# Tuning a nanobody against glutamate-ammonia-ligase adenylyltransferase

The target is glutamate-ammonia-ligase adenylyltransferase from Gammaproteobacteria.

Target sequence, possibly a single domain: MDRFTRNYSITLGLILIVFLGWALYEDPLVADLNALLEQDSDVAAYPHRFQVLALHDGVATMSSPRSSDFPVYRALGILFPPLANRAQDNPDLMQAQQDLARVQKRAMAIVLESGKAKRVRWELDRDWLSRHGVQVGL

Starting nanobody (both chains are numbered sequentially, with no antibody scheme): QVQLVESGGGLVQPGGSLRLSCAASGFTLEYNDMIWVRQAPGKGPEWIAYIDFGGSIYRDDSTKGRFTISRDNAKNTLYLQMTSLKPEDTALYYCARTLGSSAGPLYRGPGTQVTVSS

Predicted starting complex, target first:
């Protein structure tokens, strides 16, 4: 291997390492908040990962399995497949909705009580939906 | 066991205001998505306003700016503040639990009549 080929390979390797470091970068405050969420047993055990996506001007954007465009009964069917085709007045669906509300409020409380965020904004977890074969419109 | 009881309806002149209340028992209103629905005689149900358990509010554009949903978690009570009432707002108004804005009402109350007439 001549000197030019060796130096070219080393340079490409360094560029790749820098690119991967840049691509894997996460805001330290966001990482700290997500670590707090993962330490909570109720939040960590829930099938949907509630996580902080961004923190700007004291507003934490957090992932949610439901929105105005994706109603909770559909989210519950993905989270708990035996519930996917139940009647919407099914008691197990109603209990699952209350459990989701409890855990989601717990996740919000952890973020707010950290003192790193003043408010939480919920955003539909489209990556999670995509992994389950669901595409939501605009 | 689950019960929703609406109140605050009545006869009101056009341009008037009413505040509807919905008292919930047998479940915790704060942990549920709640909806106000109206039904005029001979028409299908029409959702008006929706509040999710996180406090996010969604309203139908037909009543935009005139109707405001709220809740008091300490009293386990849902509210609908109606202003600038019009004769076309005449309907039976009821609250219900729901599993989303596109879902039907669940465990509705008997409703309270709102009549807007001069």
């Amino acid at each position: 291997m001549d000197r030019f080929t060796r130096n070219y390979s080393i340079t490409l390797g360094l560029i790749l390492i820098v690119f991967l470091g840049w691509a894997l970068y996460e805001d330290p405050l966001v990482a700290d908040l997500n670590a707090l969420l993962e330490q909570d047993s109720d939040v960590a055990a829930y099938p949907h990962r509630f996580q902080v996506l961004a923190l700007h001007d004291g507003v934490a954007t957090m992932s949610s399995p439901r929105s105005s465009d994706f109603p909770v009964y559909r989210a519950l069917g993905i989270l708990f497949p035996p519930l996917a085709n139940r009647a919407q007045d099914n008691p197990d669906l109603m209990q699952a909705q209350q459990d989701l509300a409890r855990v989601q409020k717990r996740a919000m409380a952890i973020v707010l009580e950290s003192g790193k965020a003043k408010r939480v904004r919920w955003e539909l977890d489209r990556d999670w939906l995509s992994r389950h074969g669901v595409q939501v419109g605009l | 066991q689950v019960q929703l009881v609406e109140s605050g309806g009545g006869l009101v002149q056009p341009g008037g205001s009413l505040r509807l209340s919905c008292a919930a028992s047998g479940f915790t209103l704060e942990y549920n998505d709640m909806i106000w629905v109206r039904q005029a005689p001979g028409k299908g149900p029409e959702w008006i306003a929706y509040i999710d358990f996180g406090g996010s509010i969604y309203r139908d554009d037909s009543t935009k700016g005139r109707f405001t949903i709220s809740r008091d978690n300490a009293k386990n009570t849902l509210y609908l503040q109606m202003t600038s009432l019009k004769p076309e707002d005449t309907a039976l108004y009821y609250c219900a639990r729901t599993l989303g804005s596109s879902a039907g009402p669940l465990y509705r109350g008997p409703g309270t009549q709102v009549t807007v007439s001069s």

Every structure and binding effect described here is a computational prediction, not a measurement.

## 1. G54D/G100Y

The predicted verdict on G54D/G100Y is that it is detrimental, so the starting design stays. The binder's G54, in CDR2, has no lasting contact with the target, while G100 in CDR3 grazes the target's P71 and V72. Replacing two glycines adds bulk and restricts the backbone, but the variant has no reliable bound structure to show which mutation matters.

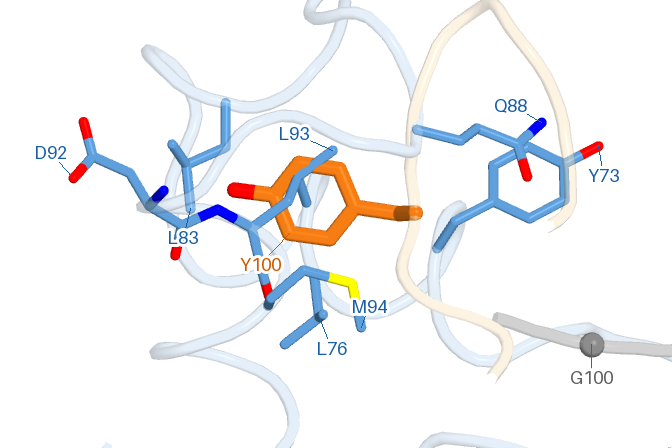
G100Y laid onto the earlier design's pose, with the old residue gray, the new one orange and target residues, including Y73, Q88 and L93, blue. The close-ups each come from a single predicted structure, whose polar contacts are dashed; the text goes by what most predictions agree on, which may be fewer bonds.

## 2. Y31T/F53W

The Y31T/F53W variant is predicted to bind about as well as the starting design, and is not kept. In CDR1, Y31 rests against the target's A101 and K105 and makes a backbone hydrogen bond to Q97, whereas threonine only brushes Q98 and A101.

In CDR2, F53 lies against the target's R66, L100, A101 and Q104, with a backbone hydrogen bond to K105. Tryptophan covers A101, Q104 and K105. Both mutations may be tolerated, or the larger ring may make up for the smaller threonine.

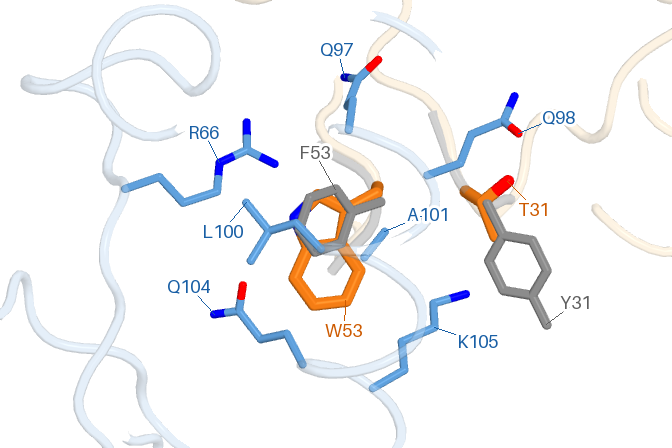
Y31T and F53W with target residues including Q98, A101, Q104 and K105.

## 3. F53Q/L106Y

With F53Q/L106Y present, the binder's hold is expected to loosen relative to the starting design. Glutamine puts a flexible polar chain where F53 covers the target's L100 and A101, and tyrosine enlarges a CDR3 residue that touches the target's Q88. Either could be costly, and no dependable complex emerges to tell them apart.

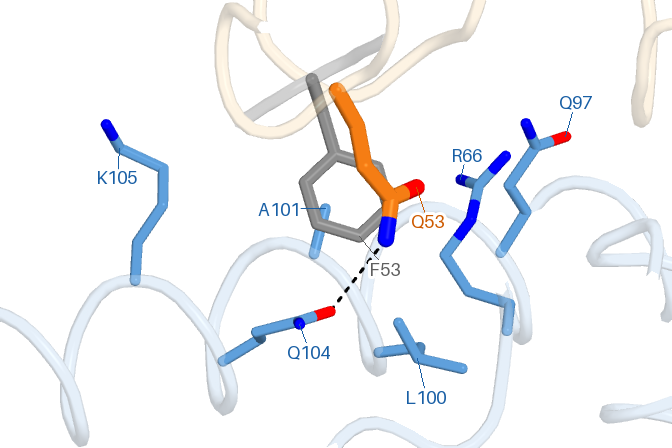
F53Q with target residues including R66, L100, A101 and Q104.

## 4. Y31N/L106Q

When Y31N/L106Q is modeled, the complex is less stable than the starting one, and the binder's placement becomes uncertain. Asparagine lacks the ring that Y31 lays over the target's A101 and K105, while glutamine replaces the leucine beside the target's Q88. Lost nonpolar surface at either position is a plausible cause.

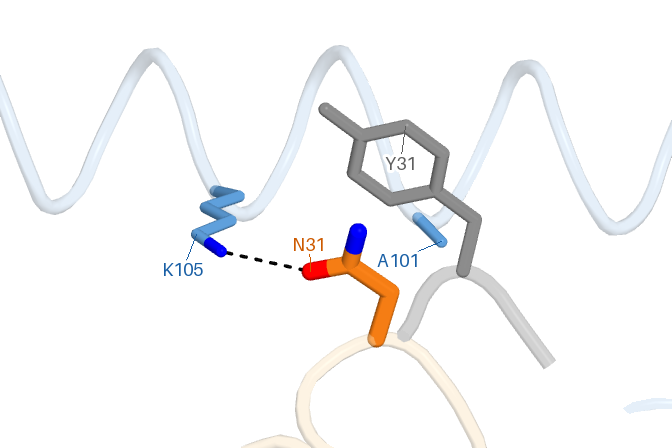
Y31N with the target's A101 and K105.

## 5. D33N/L99I

Predicted binding after D33N/L99I is worse than that of the starting design, with no trustworthy bound structure. D33 in CDR1 forms a salt bridge with the target's R66, which neutral asparagine cannot do.

L99 in CDR3 nestles among the target's V72, Y73, Q88, L93, M94 and Q97, and its backbone hydrogen bonds to those of V72 and Y73. Isoleucine branches closer to the backbone and may fit less well, though the missing charge could equally explain the result.

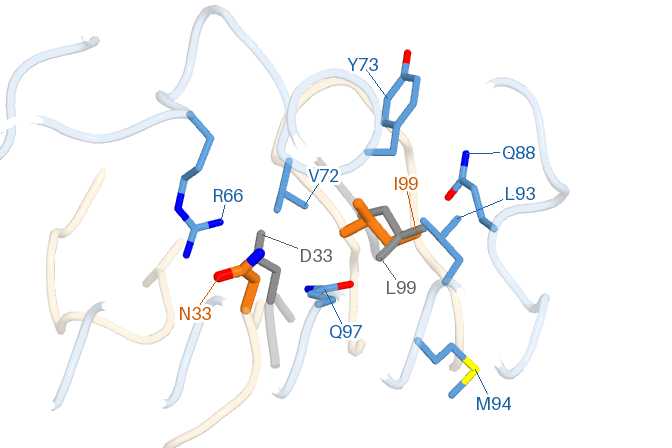
D33N and L99I with target residues including R66, V72, Y73 and L93.

## 6. Y31D

Y31D alone is computed to be detrimental against the starting design, and its new contacts cannot be assigned. A negative charge might seem a good match for the target's nearby K105, but aspartate probably cannot replace the broad face that tyrosine presents to that lysine and A101.

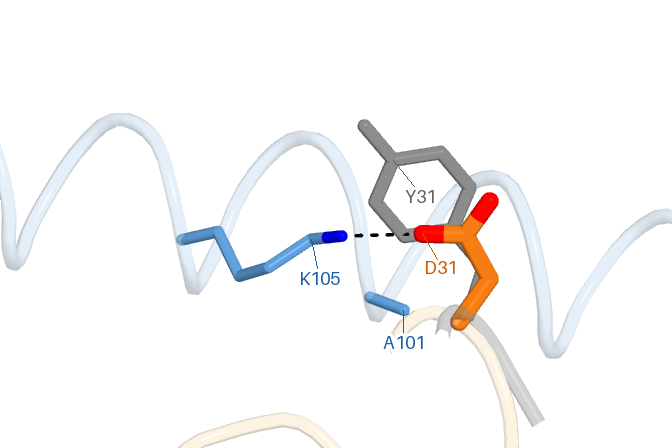
Y31D with the target's A101 and K105.

## 7. Y31Q

The Y31Q variant is a weaker predicted binder than the starting design and settles into no clear position. Glutamine is neutral and longer than aspartate, so charge and short reach are unlikely to be the whole problem. Tyrosine's fit against the target helix seems hard to replace, with threonine breaking even in a design that also carries F53W.

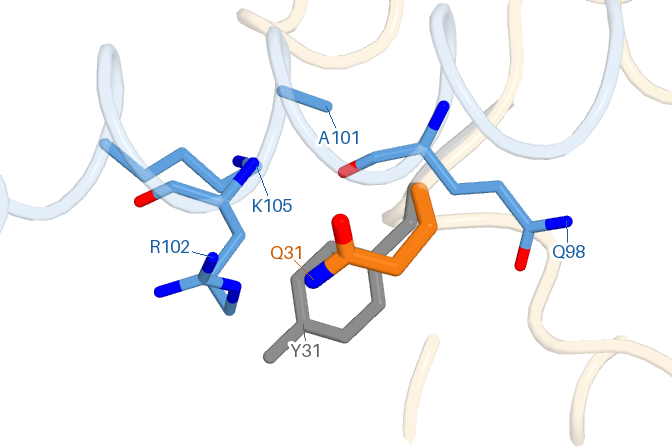
Y31Q laid onto the earlier design's pose, with the target's Q98, A101, R102 and K105.

## 8. G100Y

Given G100Y alone, the starting design's grip is predicted to loosen, leaving no convincing complex. The CDR3 glycine skims the target's P71 and V72 and directly follows the binder's closely fitted L99. A tyrosine may crowd this spot or bend the loop unfavorably, which could be enough to explain design 1.

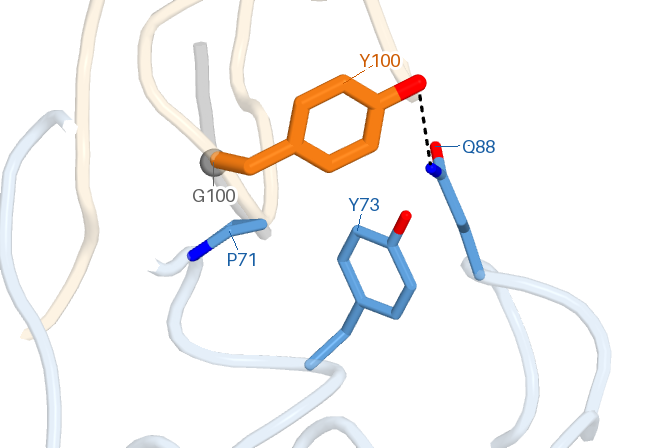
G100Y with the target's P71, Y73 and Q88.

## 9. E30K

Modeling E30K destabilizes the complex relative to the starting design. E30 in CDR1 lies against the target's K105 and forms a salt bridge with it. Lysine would turn that attraction into repulsion, a likely explanation even though the variant cannot be placed reliably.

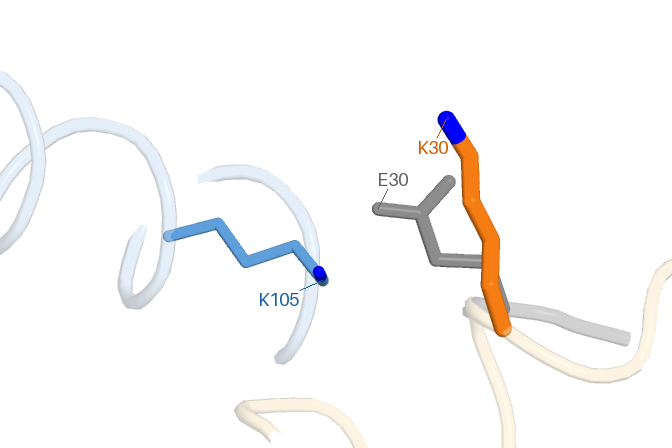
E30K with the target's K105.

## 10. L29I/G54D

After L29I/G54D, predicted binding is better than that of the starting design, making this the best design so far. Where G54 has no regular partner, D54 hydrogen bonds to the target's W122. Position 29 in CDR1 makes no consistent contact as either leucine or isoleucine, so any effect there is probably indirect.

Nearby, the binder's Y31 gains contact with the target's R102, and its F53 loses the target's L100. The new hydrogen bond is an appealing explanation, but neither mutation is tested alone.

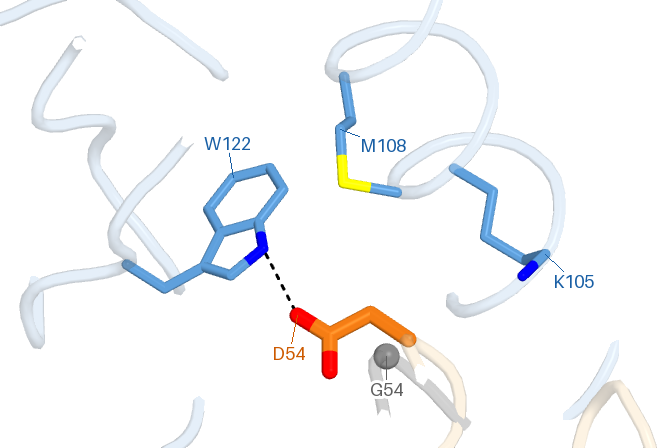
G54D with the target's K105, M108 and W122.

## 11. E30D/D54G

The computed verdict on E30D/D54G is that it is beneficial, and the best design so far now carries L29I/E30D. The shorter D30 gives up glutamate's packing against the target's K105, but keeps the salt bridge and adds a backbone hydrogen bond. The restored G54 still reaches the target's W122, through a backbone hydrogen bond.

The binder's Y31 gains a backbone hydrogen bond to the target's Q97, F53 trades packing against R66 and K105 for L100, and Y107 leaves the target's M94. The benefit may come from this wider resettling and cannot be assigned to one mutation.

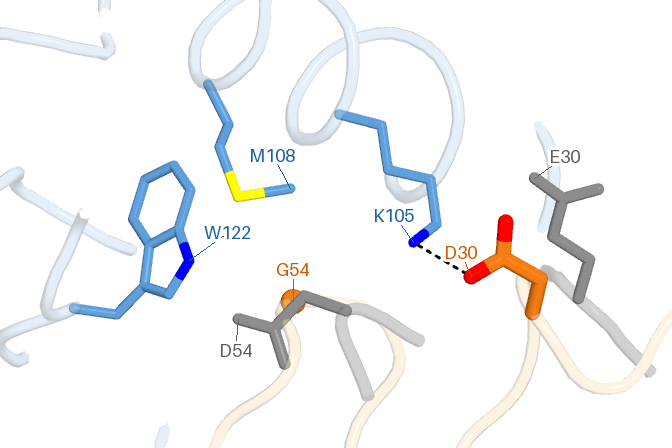
E30D and D54G with the target's K105, M108 and W122.

## 12. L99G/L106Y

The L99G/L106Y variant is predicted to be a far weaker binder than the best design so far, with no well-defined complex. Glycine removes the side chain that fills the space among the target's V72, Y73, Q88, L93 and Q97. The binder's L106 now touches the target's Q88, D89 and M94, where tyrosine may fit poorly. Either CDR3 change could account for the drop.

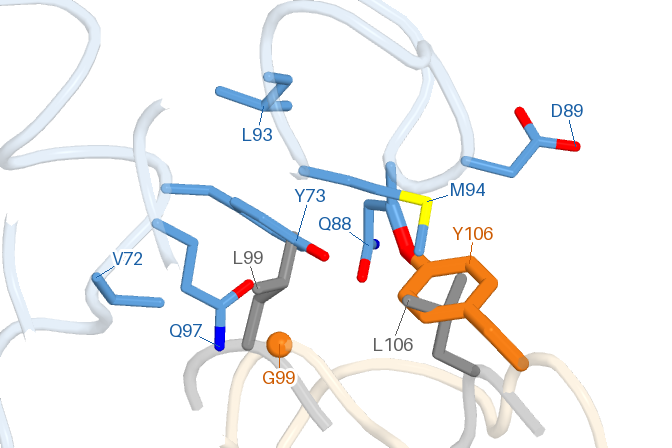
L99G and L106Y with target residues including V72, Y73, Q88 and M94.

## 13. N32S/R97K

With N32S/R97K in place, the hold of the best design so far is expected to loosen sharply. N32 in CDR1 hydrogen bonds to the target's Q98, while the shorter serine hardly reaches Q97 and Q98. In CDR3, the binder's K97 keeps arginine's contact with the target's M94 and adds a hydrogen bond to the target's Q97.

The binder's F53 and Y107 regain the target's R66 and M94 respectively, but G54 loses its bond to W122. The lost hydrogen bonds may outweigh the gains, though the contacts do not readily explain so large a fall.

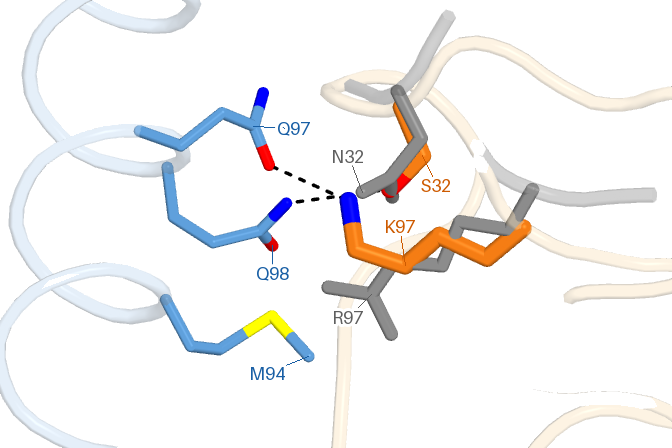
N32S and R97K with the target's M94, Q97 and Q98.

## 14. Y50R/L99I

When Y50R/L99I is modeled, the complex is far less stable than with the best design so far, and its geometry is unresolved. Y50 in CDR2 hydrogen bonds to the target's R66, so arginine would bring two positive charges together. L99I again alters the branching beside the target's V72 and Y73. As in design 5, it accompanies a change facing R66, so its own cost is unknown.

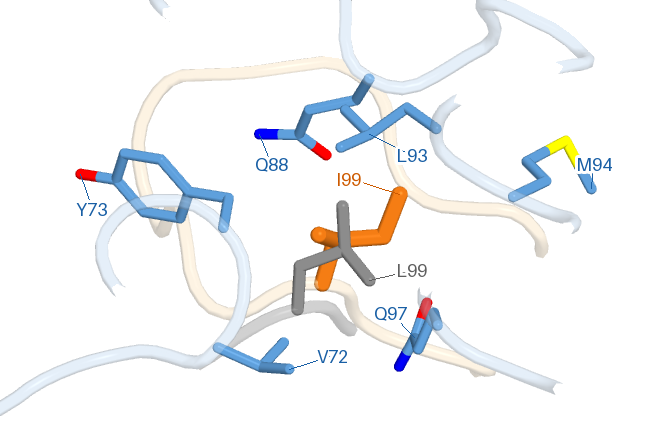
L99I with target residues including V72, Y73, L93 and Q97.

## 15. L106G

Predicted binding after L106G is far worse than that of the best design so far. Leucine leans on the target's Q88, D89 and M94, and glycine maintains none of these contacts. The binder's S101 gains a hydrogen bond to Q88, but its N32, G54 and A103 lose their respective links to the target's Q98, W122 and Y73. Losses in all three CDRs suggest that this leucine helps seat the whole binder.

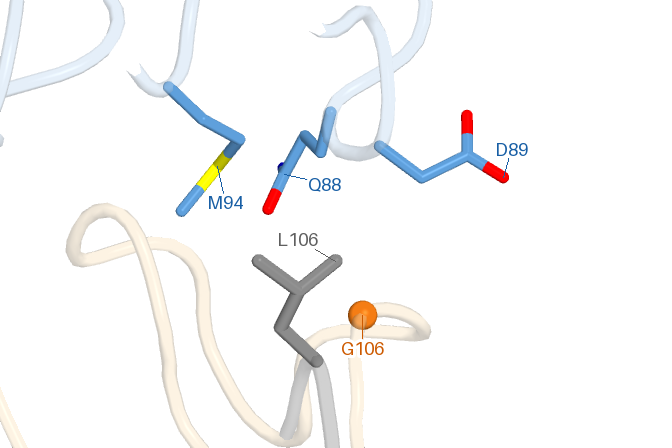
L106G with the target's Q88, D89 and M94.

## 16. F53L

F53L is computed to be strongly detrimental to the best design so far, and yields no credible bound arrangement. Here F53 touches the target's V72, Q97, L100, A101 and Q104. Leucine is also hydrophobic, so the site probably depends on the size and flat shape of an aromatic ring. That fits with tryptophan being tolerated in design 2.

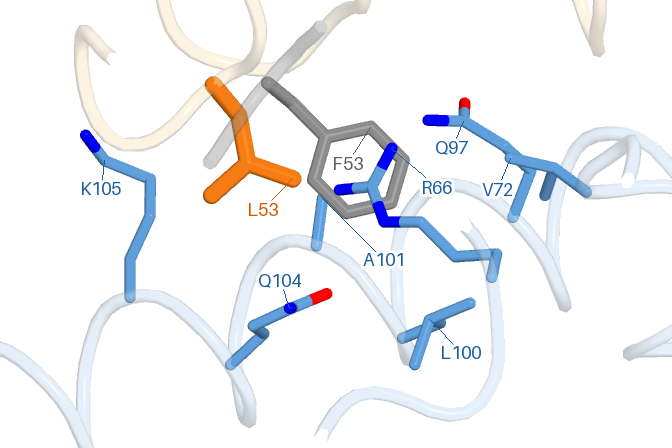
F53L with target residues including V72, L100, A101 and Q104.

## 17. G54T

The G54T variant is a stronger predicted binder than the best design so far, and takes its place. Glycine offers only a backbone hydrogen bond to the target's W122. Threonine also hydrogen bonds to W122, and fits against both it and the target's Q104. A small side chain bearing a hydroxyl and a methyl seems well suited to this partly polar, partly aromatic patch.

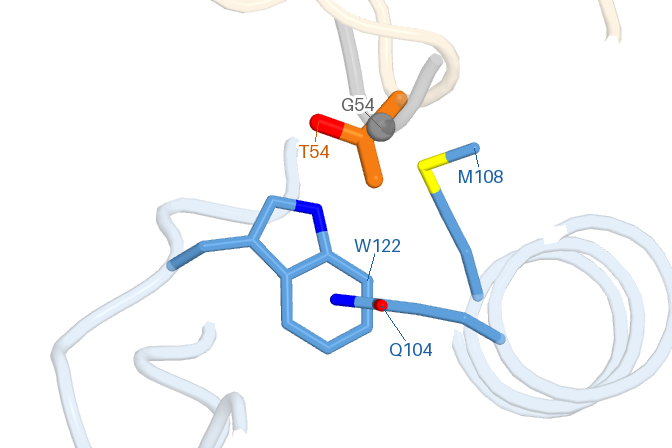
G54T with the target's Q104, M108 and W122.

## 18. T54W/L99V

Once T54W/L99V is added to the best design so far, its hold is predicted to loosen, so neither mutation is kept. W54 touches the target's R66, Q104 and W122 but lacks threonine's hydrogen bond. V99 keeps leucine's neighbors and the backbone bond to the target's Y73, while losing the one to V72.

The binder's T98 gains hydrogen bonds to the target's Q88 and Q97. Its Y31 exchanges backbone bonds to Q97 and Q98 for packing against Q98, and its Y50 loses the bond to R66. Either mutation could be behind this rearrangement.

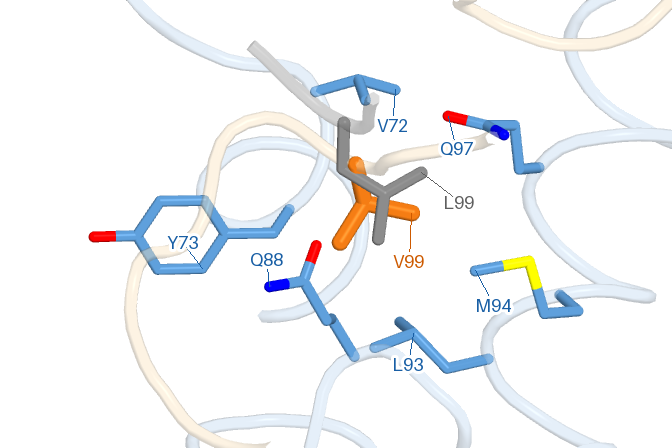
L99V with target residues including V72, Y73, Q88 and L93.

## The final design

The best design overall carries L29I/E30D/G54T. It is predicted to bind far better than the starting nanobody, and its interface is modeled with confidence.

Final sequence: QVQLVESGGGLVQPGGSLRLSCAASGFTIDYNDMIWVRQAPGKGPEWIAYIDFTGSIYRDDSTKGRFTISRDNAKNTLYLQMTSLKPEDTALYYCARTLGSSAGPLYRGPGTQVTVSS

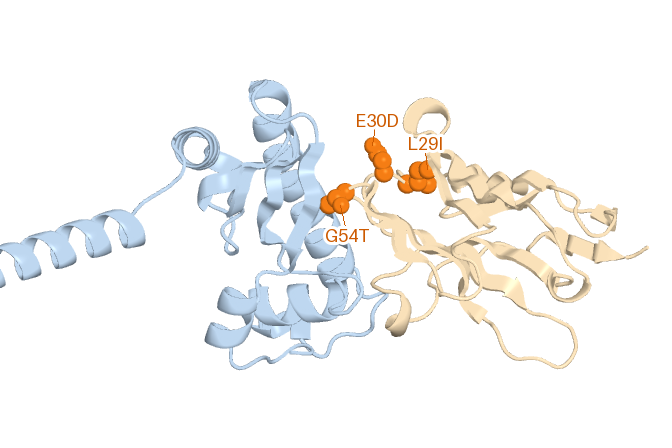
The final complex, with the target pale blue, the binder pale orange and side chains that differ from the start as orange spheres.

## What this target wants from a binder

Along the target helix from Q97 to K105, the predictions favor an aromatic ring at binder position 53 and tyrosine at 31. Leucine at 53 fares poorly, as do aspartate and glutamine at 31. Position 30 does better acidic than positive, although the final D30 holds the target's K105 through a backbone hydrogen bond without the earlier salt bridge. Beside the target's W122, a small residue that both packs and hydrogen bonds suits position 54, where threonine is the only gain traced to a single mutation.

In CDR3, the models favor leucine at 106 against the target's Q88 and M94, leucine at 99 against its V72 and Y73, and glycine at 100. Avoid stripping the side chain from 106 or placing tyrosine at 100.

The predictions also favor keeping the binder's D33 and Y50 as partners for the target's R66, with no new positive charge beside them, and its N32 and R97 against the target's Q98 and M94. The case for these four residues and for L99 rests on paired mutations, so their individual importance is less certain.